# Antibody swaps against a Brevibacterium helix-turn-helix protein

Target, a helix-turn-helix protein from Brevibacterium: MQVATNVRRCRLRQDWSLSTLAEVMTTKAGRTINASGLQKIEAGVRRVDVDDLMALALCLGVTPNTLLLPYSYSDETSYAITGGADAWTGRQLWEWARGREALPVEVANTEVAQLLDQLRRHEFVLNNNPDESDGQDDGDD

Starting antibody Fv, numbered sequentially along each chain: VH: QVQLVESGGNVVQPGRSLRLSCTASGFTFSRSPMHWVRQAPDKGLEWVAIIFYDGTTKFYADSVKGRFTISRDNSKDTLYLQMNSLRAEDTAVYYCAKNIGIYEPIIAMDVWGQGTTVTVSS VL: DIQMTQSPSTLSASVGDRVTITCRASQSYENNLAWYQQKPGKAPKLLIYKVTTLHSGVPSRFSGSGSGTEFTLTISGLQPDDFATYYCQQLNSLVTFGQGTKVEIK

Here is the predicted structure of the unmutated complex.
């Protein structure tokens, strides 16, 4: 489980004990998970809900993506991120999570299929990246 | 208000070149795919080309491949059509058009300019 | 060459009529079909995209339907403002327009 591995990696990079992380979770995020609960999370025995994920990310000083995704930015290894058969490389997953690139799909070798794929990729970027100028200039004239 | 204004239409001889411009205002040009569409006198609409926001991803109708080049300058909110080796059948009103932005892969042109006229004749 | 076929080429109608324009296409890619209205000397205006979705500001008397290779634009209760030429647009080899349908006053 990627979350279990990533929480452990991030905690150990800080040179923190489980008790230290539990303390930071309480003081910084207002969440009560003791060292035993954190041990179960890192062992992959306890599920992490979204609220705990956000709190862990905040406390460990990382983004939620750093806890969710494989810690790899290469094209050498593919990872499944759902229960399905599809897998993508670390670079593809990170570009996808940052809203920079759609995950690739198989595309027929015709011009219309290529046009539609480019349009799908284009719309993915727009859908995941709000227009930075729109909100800043709205109504300000 | 959202607006597109074409310019550069002229009367030219066959074999010559012409460059059309389209200036945009009232929307974020750099996030919109842009089209050229033409209409010959008393004829229907003919799609010419599309360019994506990156300025390098482009598609052309077969009738203009190798002769026309679509390009854009996002710093000037301007779309271009370079037309080389012009033929009589290129005589038309040329429209620029904005692709709809609905977060789905749909081709639909929701904003059009008023057109610029190109006449290719001896 | 694959072409869209619109029928009829010209349609005479009276205010209040229900008119139907048909567009036959070689295939429909991911519901990528749109309808445009054009008046003489003016640029086209988008009416409908995704087969059935009315573009913002288009009156509800316009509707689209169809699937597969046959699509229909319907105007229910034709108004004086609706006398114009209508084009369908789809994706087949690339972006393709139909030949157009002129709706004239009877």
């Amino acid at each position: 489980m990627q979350v279990a591995t990533n929480v452990r990696r991030c905690r150990l990079r800080q040179d923190w004990s489980l008790s230290t992380l539990a303390e930071v979770m309480t003081t910084k995020a207002g969440r009560t998970i003791n060292a035993s609960g954190l041990q179960k999370i890192e062992a992959g025995v306890r599920r992490v809900d979204v609220d705990d994920l956000m709190a862990l990310a905040l406390c460990l000083g990382v983004t939620p993506n750093t806890l969710l995704l494989p810690y790899s930015y290469s094209d050498e290894t593919s990872y499944a991120i759902t229960g399905g058969a599809d897998a993508w490389t670390g670079r593809q997953l990170w570009e996808w999570a940052r809203g920079r690139e759609a995950l690739p799909v198989e595309v027929a070798n015709t011009e219309v299929a290529q046009l539609l794929d480019q349009l799908r990729r284009h719309e993915f970027v727009l859908n995941n990246n709000p227009d930075e100028s729109d909100g800043q200039d709205d109504g300000d004239d | 208000q959202v607006q597109l204004v074409e310019s550069g239409g002229n009367v030219v001889q066959p074999g010559r070149s012409l460059r059309l411009s389209c200036t945009a205002s009232g929307f974020t040009f750099s996030r919109s795919p842009m089209h050229w569409v033409r209409q010959a006198p008393d004829k229907g609409l003919e799609w010419v080309a599309i360019i994506f926001y990156d300025g390098t991803t482009k598609f052309y109708a077969d009738s203009v491949k190798g002769r026309f080049t679509i390009s854009r300058d996002n710093s000037k909110d301007t779309l271009y059509l370079q037309m080389n080796s012009l033929r009589a059948e290129d005589t038309a009103v040329y429209y620029c058009a904005k692709n709809i932005g609905i977060y789905e892969p749909i081709i639909a042109m929701d904003v059009w300019g008023q057109g610029t006229t190109v006449t290719v004749s001896s | 060459d694959i072409q869209m076929t619109q029928s009829p080429s010209t349609l005479s109608a009276s205010v209040g009529d229900r008119v139907t324009i048909t567009c036959r296409a070689s295939q429909s890619y991911e519901n990528n079909l749109a309808w445009y209205q054009q008046k003489p000397g003016k640029a086209p205006k988008l009416l409908i995209y995704k087969v059935t979705t009315l573009h913002s500001g288009v009156p509800s008397r316009f509707s689209g339907s169809g699937s597969g290779t046959e699509f229909t634009l319907t105007i229910s209760g034709l108004q004086p403002d609706d006398f114009a030429t209508y084009y369908c647009q789809q994706l087949n080899s690339l972006v393709t327009f139909g030949q157009g349908t002129k709706v004239e006053i009877k």

All structures and binding changes here are computed, and none has been confirmed by measurement.

## VH P105A / VL L94M

How does the starting design respond to this pair in CDR-H3 and CDR-L3?

Result: Predicted affinity increases, and the mutant becomes the reference. VH A105 rests against target L119 and R120, as proline did. The flexible VL M94 keeps leucine's contacts with target E111 and L115 and adds V112. Closer hydrophobic packing may help, but neither swap is isolated here.

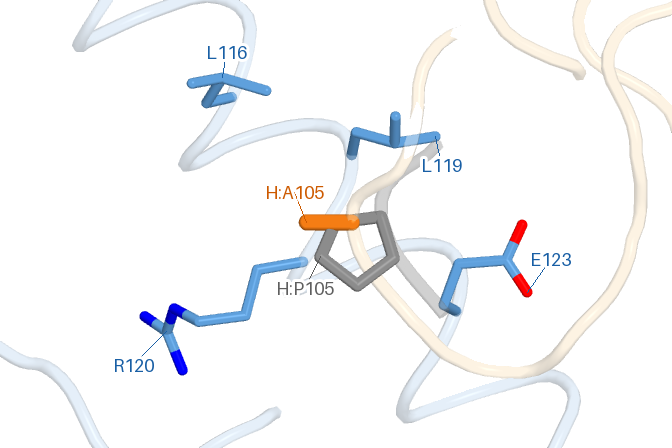
VH P105A near target L116, L119, R120 and E123, with the old side chain gray, the new one orange and target residues blue. Throughout, dashed lines are the polar contacts of just the one model drawn; the text follows the consensus of the predictions, so the two can differ.

## VH F59T

What happens when this CDR-H2 phenylalanine becomes threonine?

Result: The mutant ranks worse and is dropped. VH F59 lies across target Q114, L115 and Q118, whereas threonine only grazes the last two. A short, polar side chain probably cannot cover this stretch of helix.

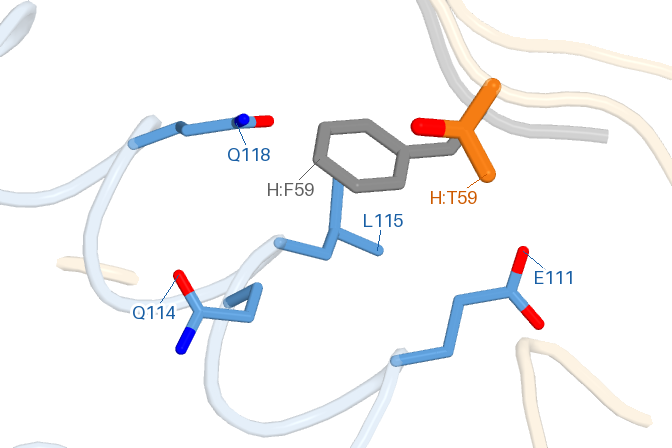
VH F59T with target E111, Q114, L115 and Q118.

## VH F52Q/F59Y

What if both CDR-H2 phenylalanines become more polar?

Result: Predicted affinity is much lower, so the reference stays. VH Q52 trades ring packing on target Q118, L119 and H122 for a hydrogen bond to the Q118 backbone. VH Y59 holds on to target L115 alone. Lost packing is the likely cost, though either swap could dominate.

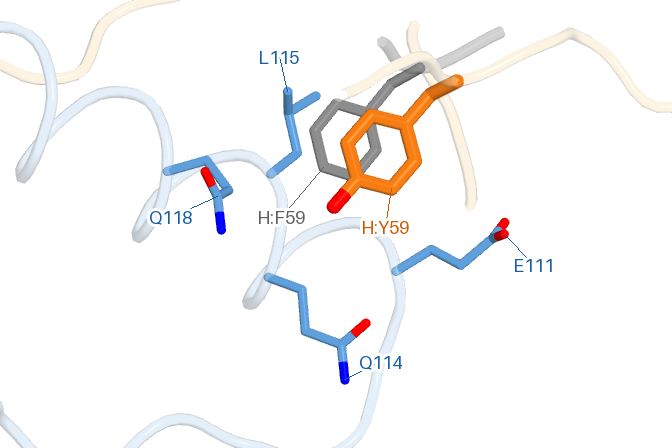
VH F59Y beside target E111, Q114, L115 and Q118.

## VH G101L

How does leucine compare with glycine at this CDR-H3 position?

Result: It ranks better and joins the reference. Glycine hardly meets target E123, while leucine presses against E123 and L126, plausibly filling empty space with nonpolar surface. Hydrogen bonds also shift: VH D54 gains one to target H122, and VH T28 loses its bond to target D131.

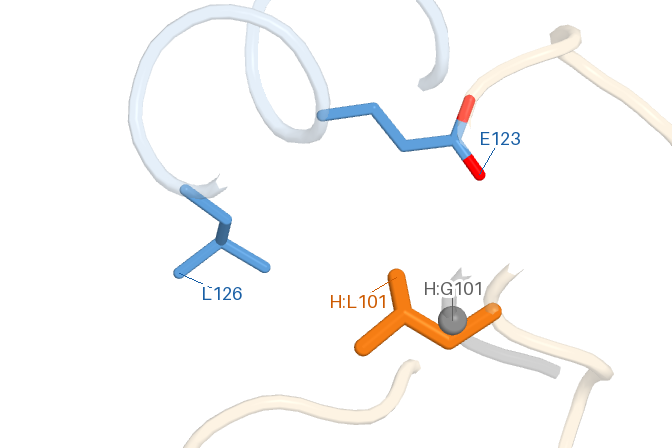
VH G101L with target E123 and L126.

## VH I106H

What does histidine do in place of this CDR-H3 isoleucine?

Result: Predicted affinity decreases sharply, and the swap is discarded. Both residues only brush target L119, so direct contact does not explain the drop. VH L101 loses its packing on target E123, hinting that the polar ring disturbs the loop.

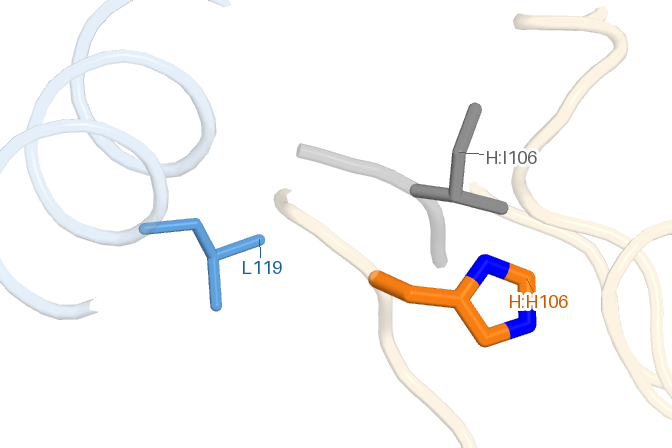
VH I106H near target L119.

## VH F52W/F59R

How does CDR-H2 respond to a larger ring and a positive charge?

Result: The mutant ranks far worse, leaving the reference unchanged. The phenylalanines cover the target helix from E111 to H122, but the mutant cannot be placed reliably, so its contacts are unknown. Crowding by tryptophan or a charge beside target L115 could be responsible.

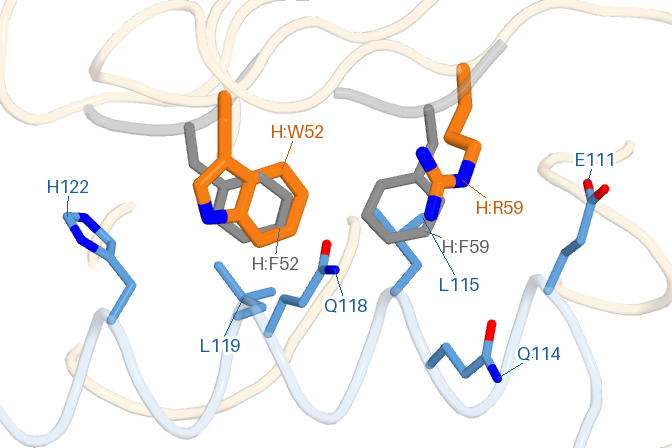
VH F52W/F59R with target E111, Q114, L115, Q118, L119 and H122.

## VH P33V / VL N32Q

What follows from a swap in each of CDR-H1 and CDR-L1?

Result: Predicted affinity is higher, and both swaps carry forward. Before and after, VH position 33 only skims target L119, as VL position 32 does target L116. Nearby, VH T28 regains its hydrogen bond to target D131, and VH R31 bonds to the target N129 backbone. The benefit may be indirect and cannot be assigned to either swap.

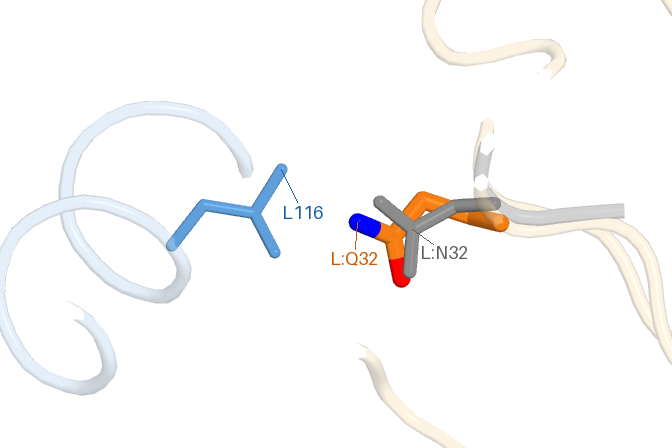
VL N32Q near target L116.

## VH T28F/N99V

What if polar residues in CDR-H1 and CDR-H3 turn hydrophobic?

Result: This pair ranks far worse and is set aside. Lacking threonine's hydroxyl, VH F28 loses the bond to target D131 and just grazes S133. VH V99, like asparagine, scarcely reaches target L119. VH R31 also loses its bonds to the target L126 and N129 backbones. A disrupted polar network may explain the drop, though either swap could contribute.

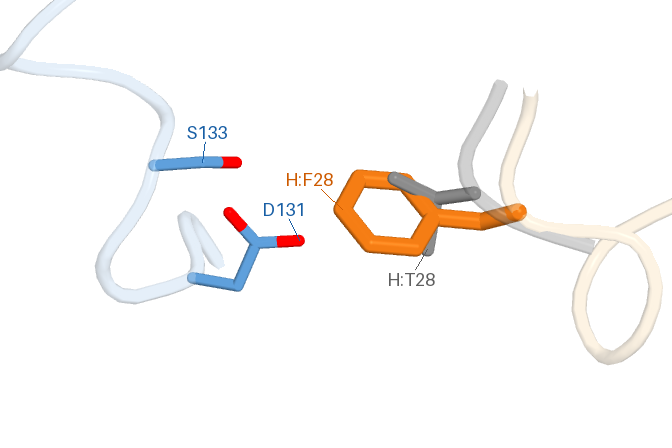
VH T28F with target D131 and S133.

## VH R31G/E104R

What comes of removing an arginine from CDR-H1 and adding one to CDR-H3?

Result: Predicted affinity decreases greatly, and the reference stands. VH R31 packs against target L126 and D131 and bonds to the L126 and N129 backbones; glycine offers only a backbone bond to target H122. VH R104 keeps glutamate's backbone bond to target E123. The missing arginine seems the likelier cause, but the charge reversal is not tested alone.

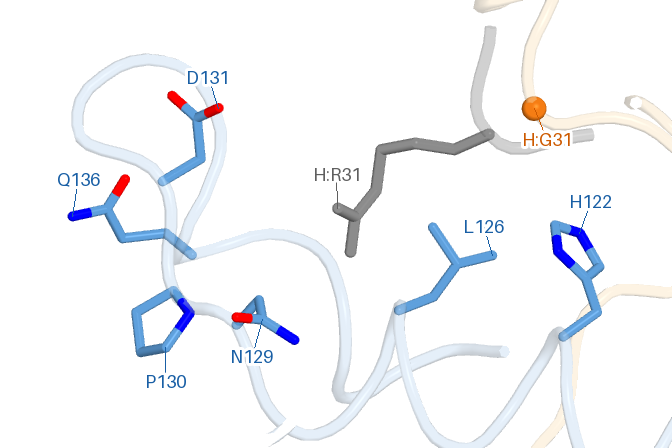
VH R31G with target H122, L126, N129, P130, D131 and Q136.

## VH V33T

Does a hydroxyl matter at this CDR-H1 position?

Result: Predicted affinity is essentially unchanged, and valine stays. The two residues are similar in shape and make only glancing contact with target L119, which may explain the tolerance.

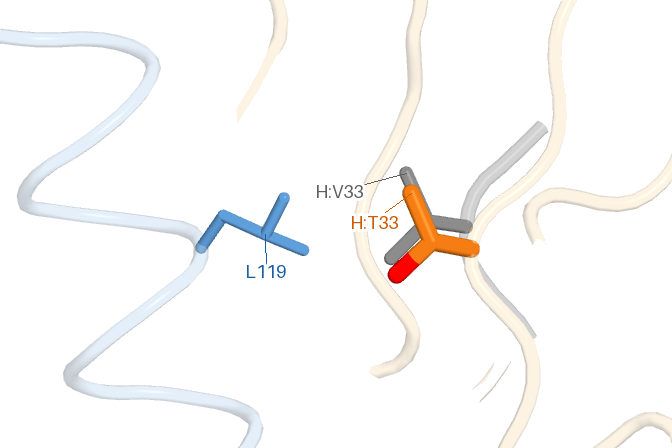
VH V33T near target L119.

## VH F59L

How does leucine compare with the ring at this CDR-H2 position?

Result: Predicted affinity is lower, so phenylalanine remains. In the current reference, VH F59 spans target E111, Q114, L115 and Q118; leucine retains only E111. Taken with the threonine mutant, this suggests that the site needs a broad ring and that hydrophobicity alone is insufficient.

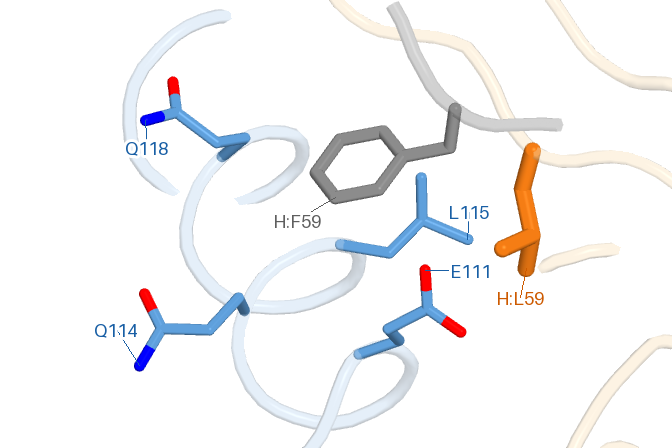
VH F59L with target E111, Q114, L115 and Q118.

## VL M94L

What happens when this CDR-L3 position returns to leucine?

Result: The mutant ranks about the same, and methionine is kept. Both now touch target E111 and V112, and leucine adds L115. Either nonpolar chain seems to fit, hinting that VH P105A drove the first gain, although the surrounding design has since changed.

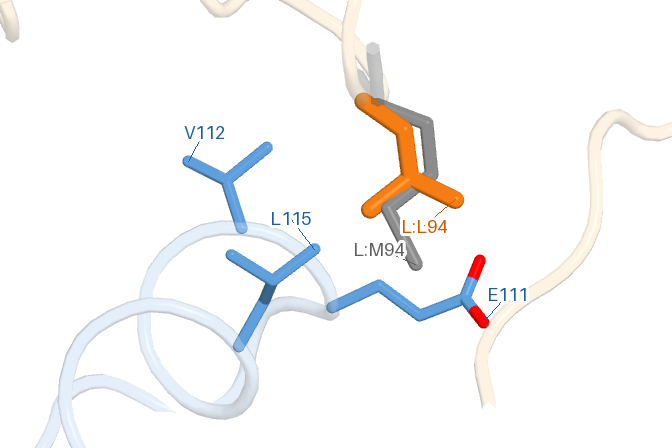
VL M94L with target E111, V112 and L115.

## VH T28Y/T57P

What is the effect of replacing a threonine in each of CDR-H1 and CDR-H2?

Result: Predicted affinity decreases, and neither swap is kept. VH Y28 hydrogen-bonds to target S133 instead of D131. VH P57 still meets target Q118 but leaves H122, which also loses its bond to VH D54. Both sites give up contacts, so either could account for the decline.

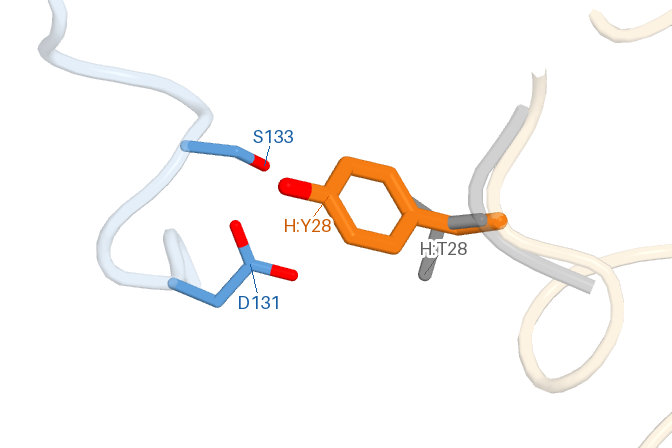
VH T28Y with target D131 and S133.

## VH Y103L

How does leucine fare in place of this CDR-H3 tyrosine?

Result: It ranks worse, and the reference keeps tyrosine. The ring lies against target E123, L126 and N127, while leucine misses L126. The smaller side chain probably leaves that hydrophobic residue less covered.

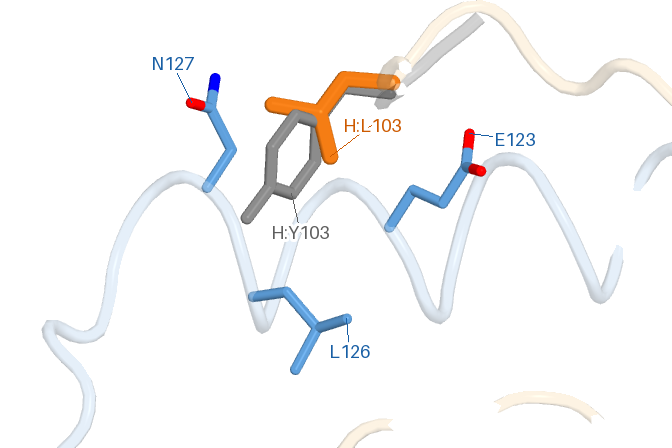
VH Y103L with target E123, L126 and N127.

## What this target wants from a binder

The best design carries VH P33V/G101L/P105A and VL N32Q/L94M. It ranks far better than the start, with a confidently modelled interface.

Final sequence: VH: QVQLVESGGNVVQPGRSLRLSCTASGFTFSRSVMHWVRQAPDKGLEWVAIIFYDGTTKFYADSVKGRFTISRDNSKDTLYLQMNSLRAEDTAVYYCAKNILIYEAIIAMDVWGQGTTVTVSS VL: DIQMTQSPSTLSASVGDRVTITCRASQSYENQLAWYQQKPGKAPKLLIYKVTTLHSGVPSRFSGSGSGTEFTLTISGLQPDDFATYYCQQLNSMVTFGQGTKVEIK

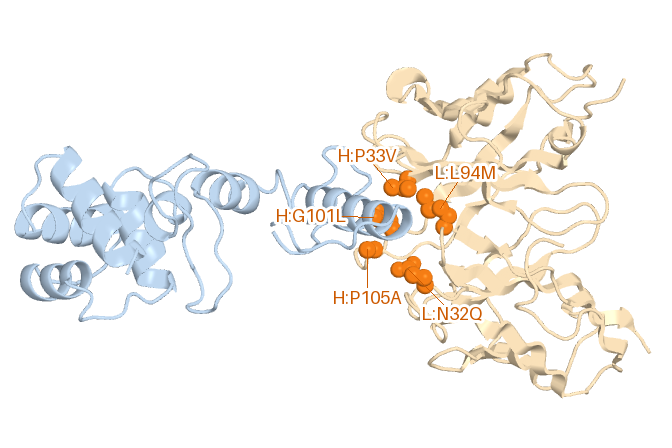
The whole final complex, with the target pale blue, the binder pale orange and side chains that differ from the start as orange spheres.

The predictions favor broad, largely nonpolar coverage of the target helix from E111 to N127. Phenylalanine suits VH 59, over target Q114, L115 and Q118, and probably VH 52, over target L119 and H122, though that position changes only in pairs. Around target E123 and L126, they favor leucine at VH 101 and tyrosine at VH 103. Alanine fits VH 105, and either methionine or leucine serves at VL 94, beside target V112.

At the target loop around N129 and D131, the preference appears to be polar: a small hydroxyl at VH 28 and arginine at VH 31, both inferred from paired swaps.

The predictions argue against shrinking VH F59 or Y103, replacing both CDR-H2 phenylalanines, and probably against a bulky ring at VH 28. They also disfavor histidine at VH 106, where isoleucine matters despite making little contact with the target.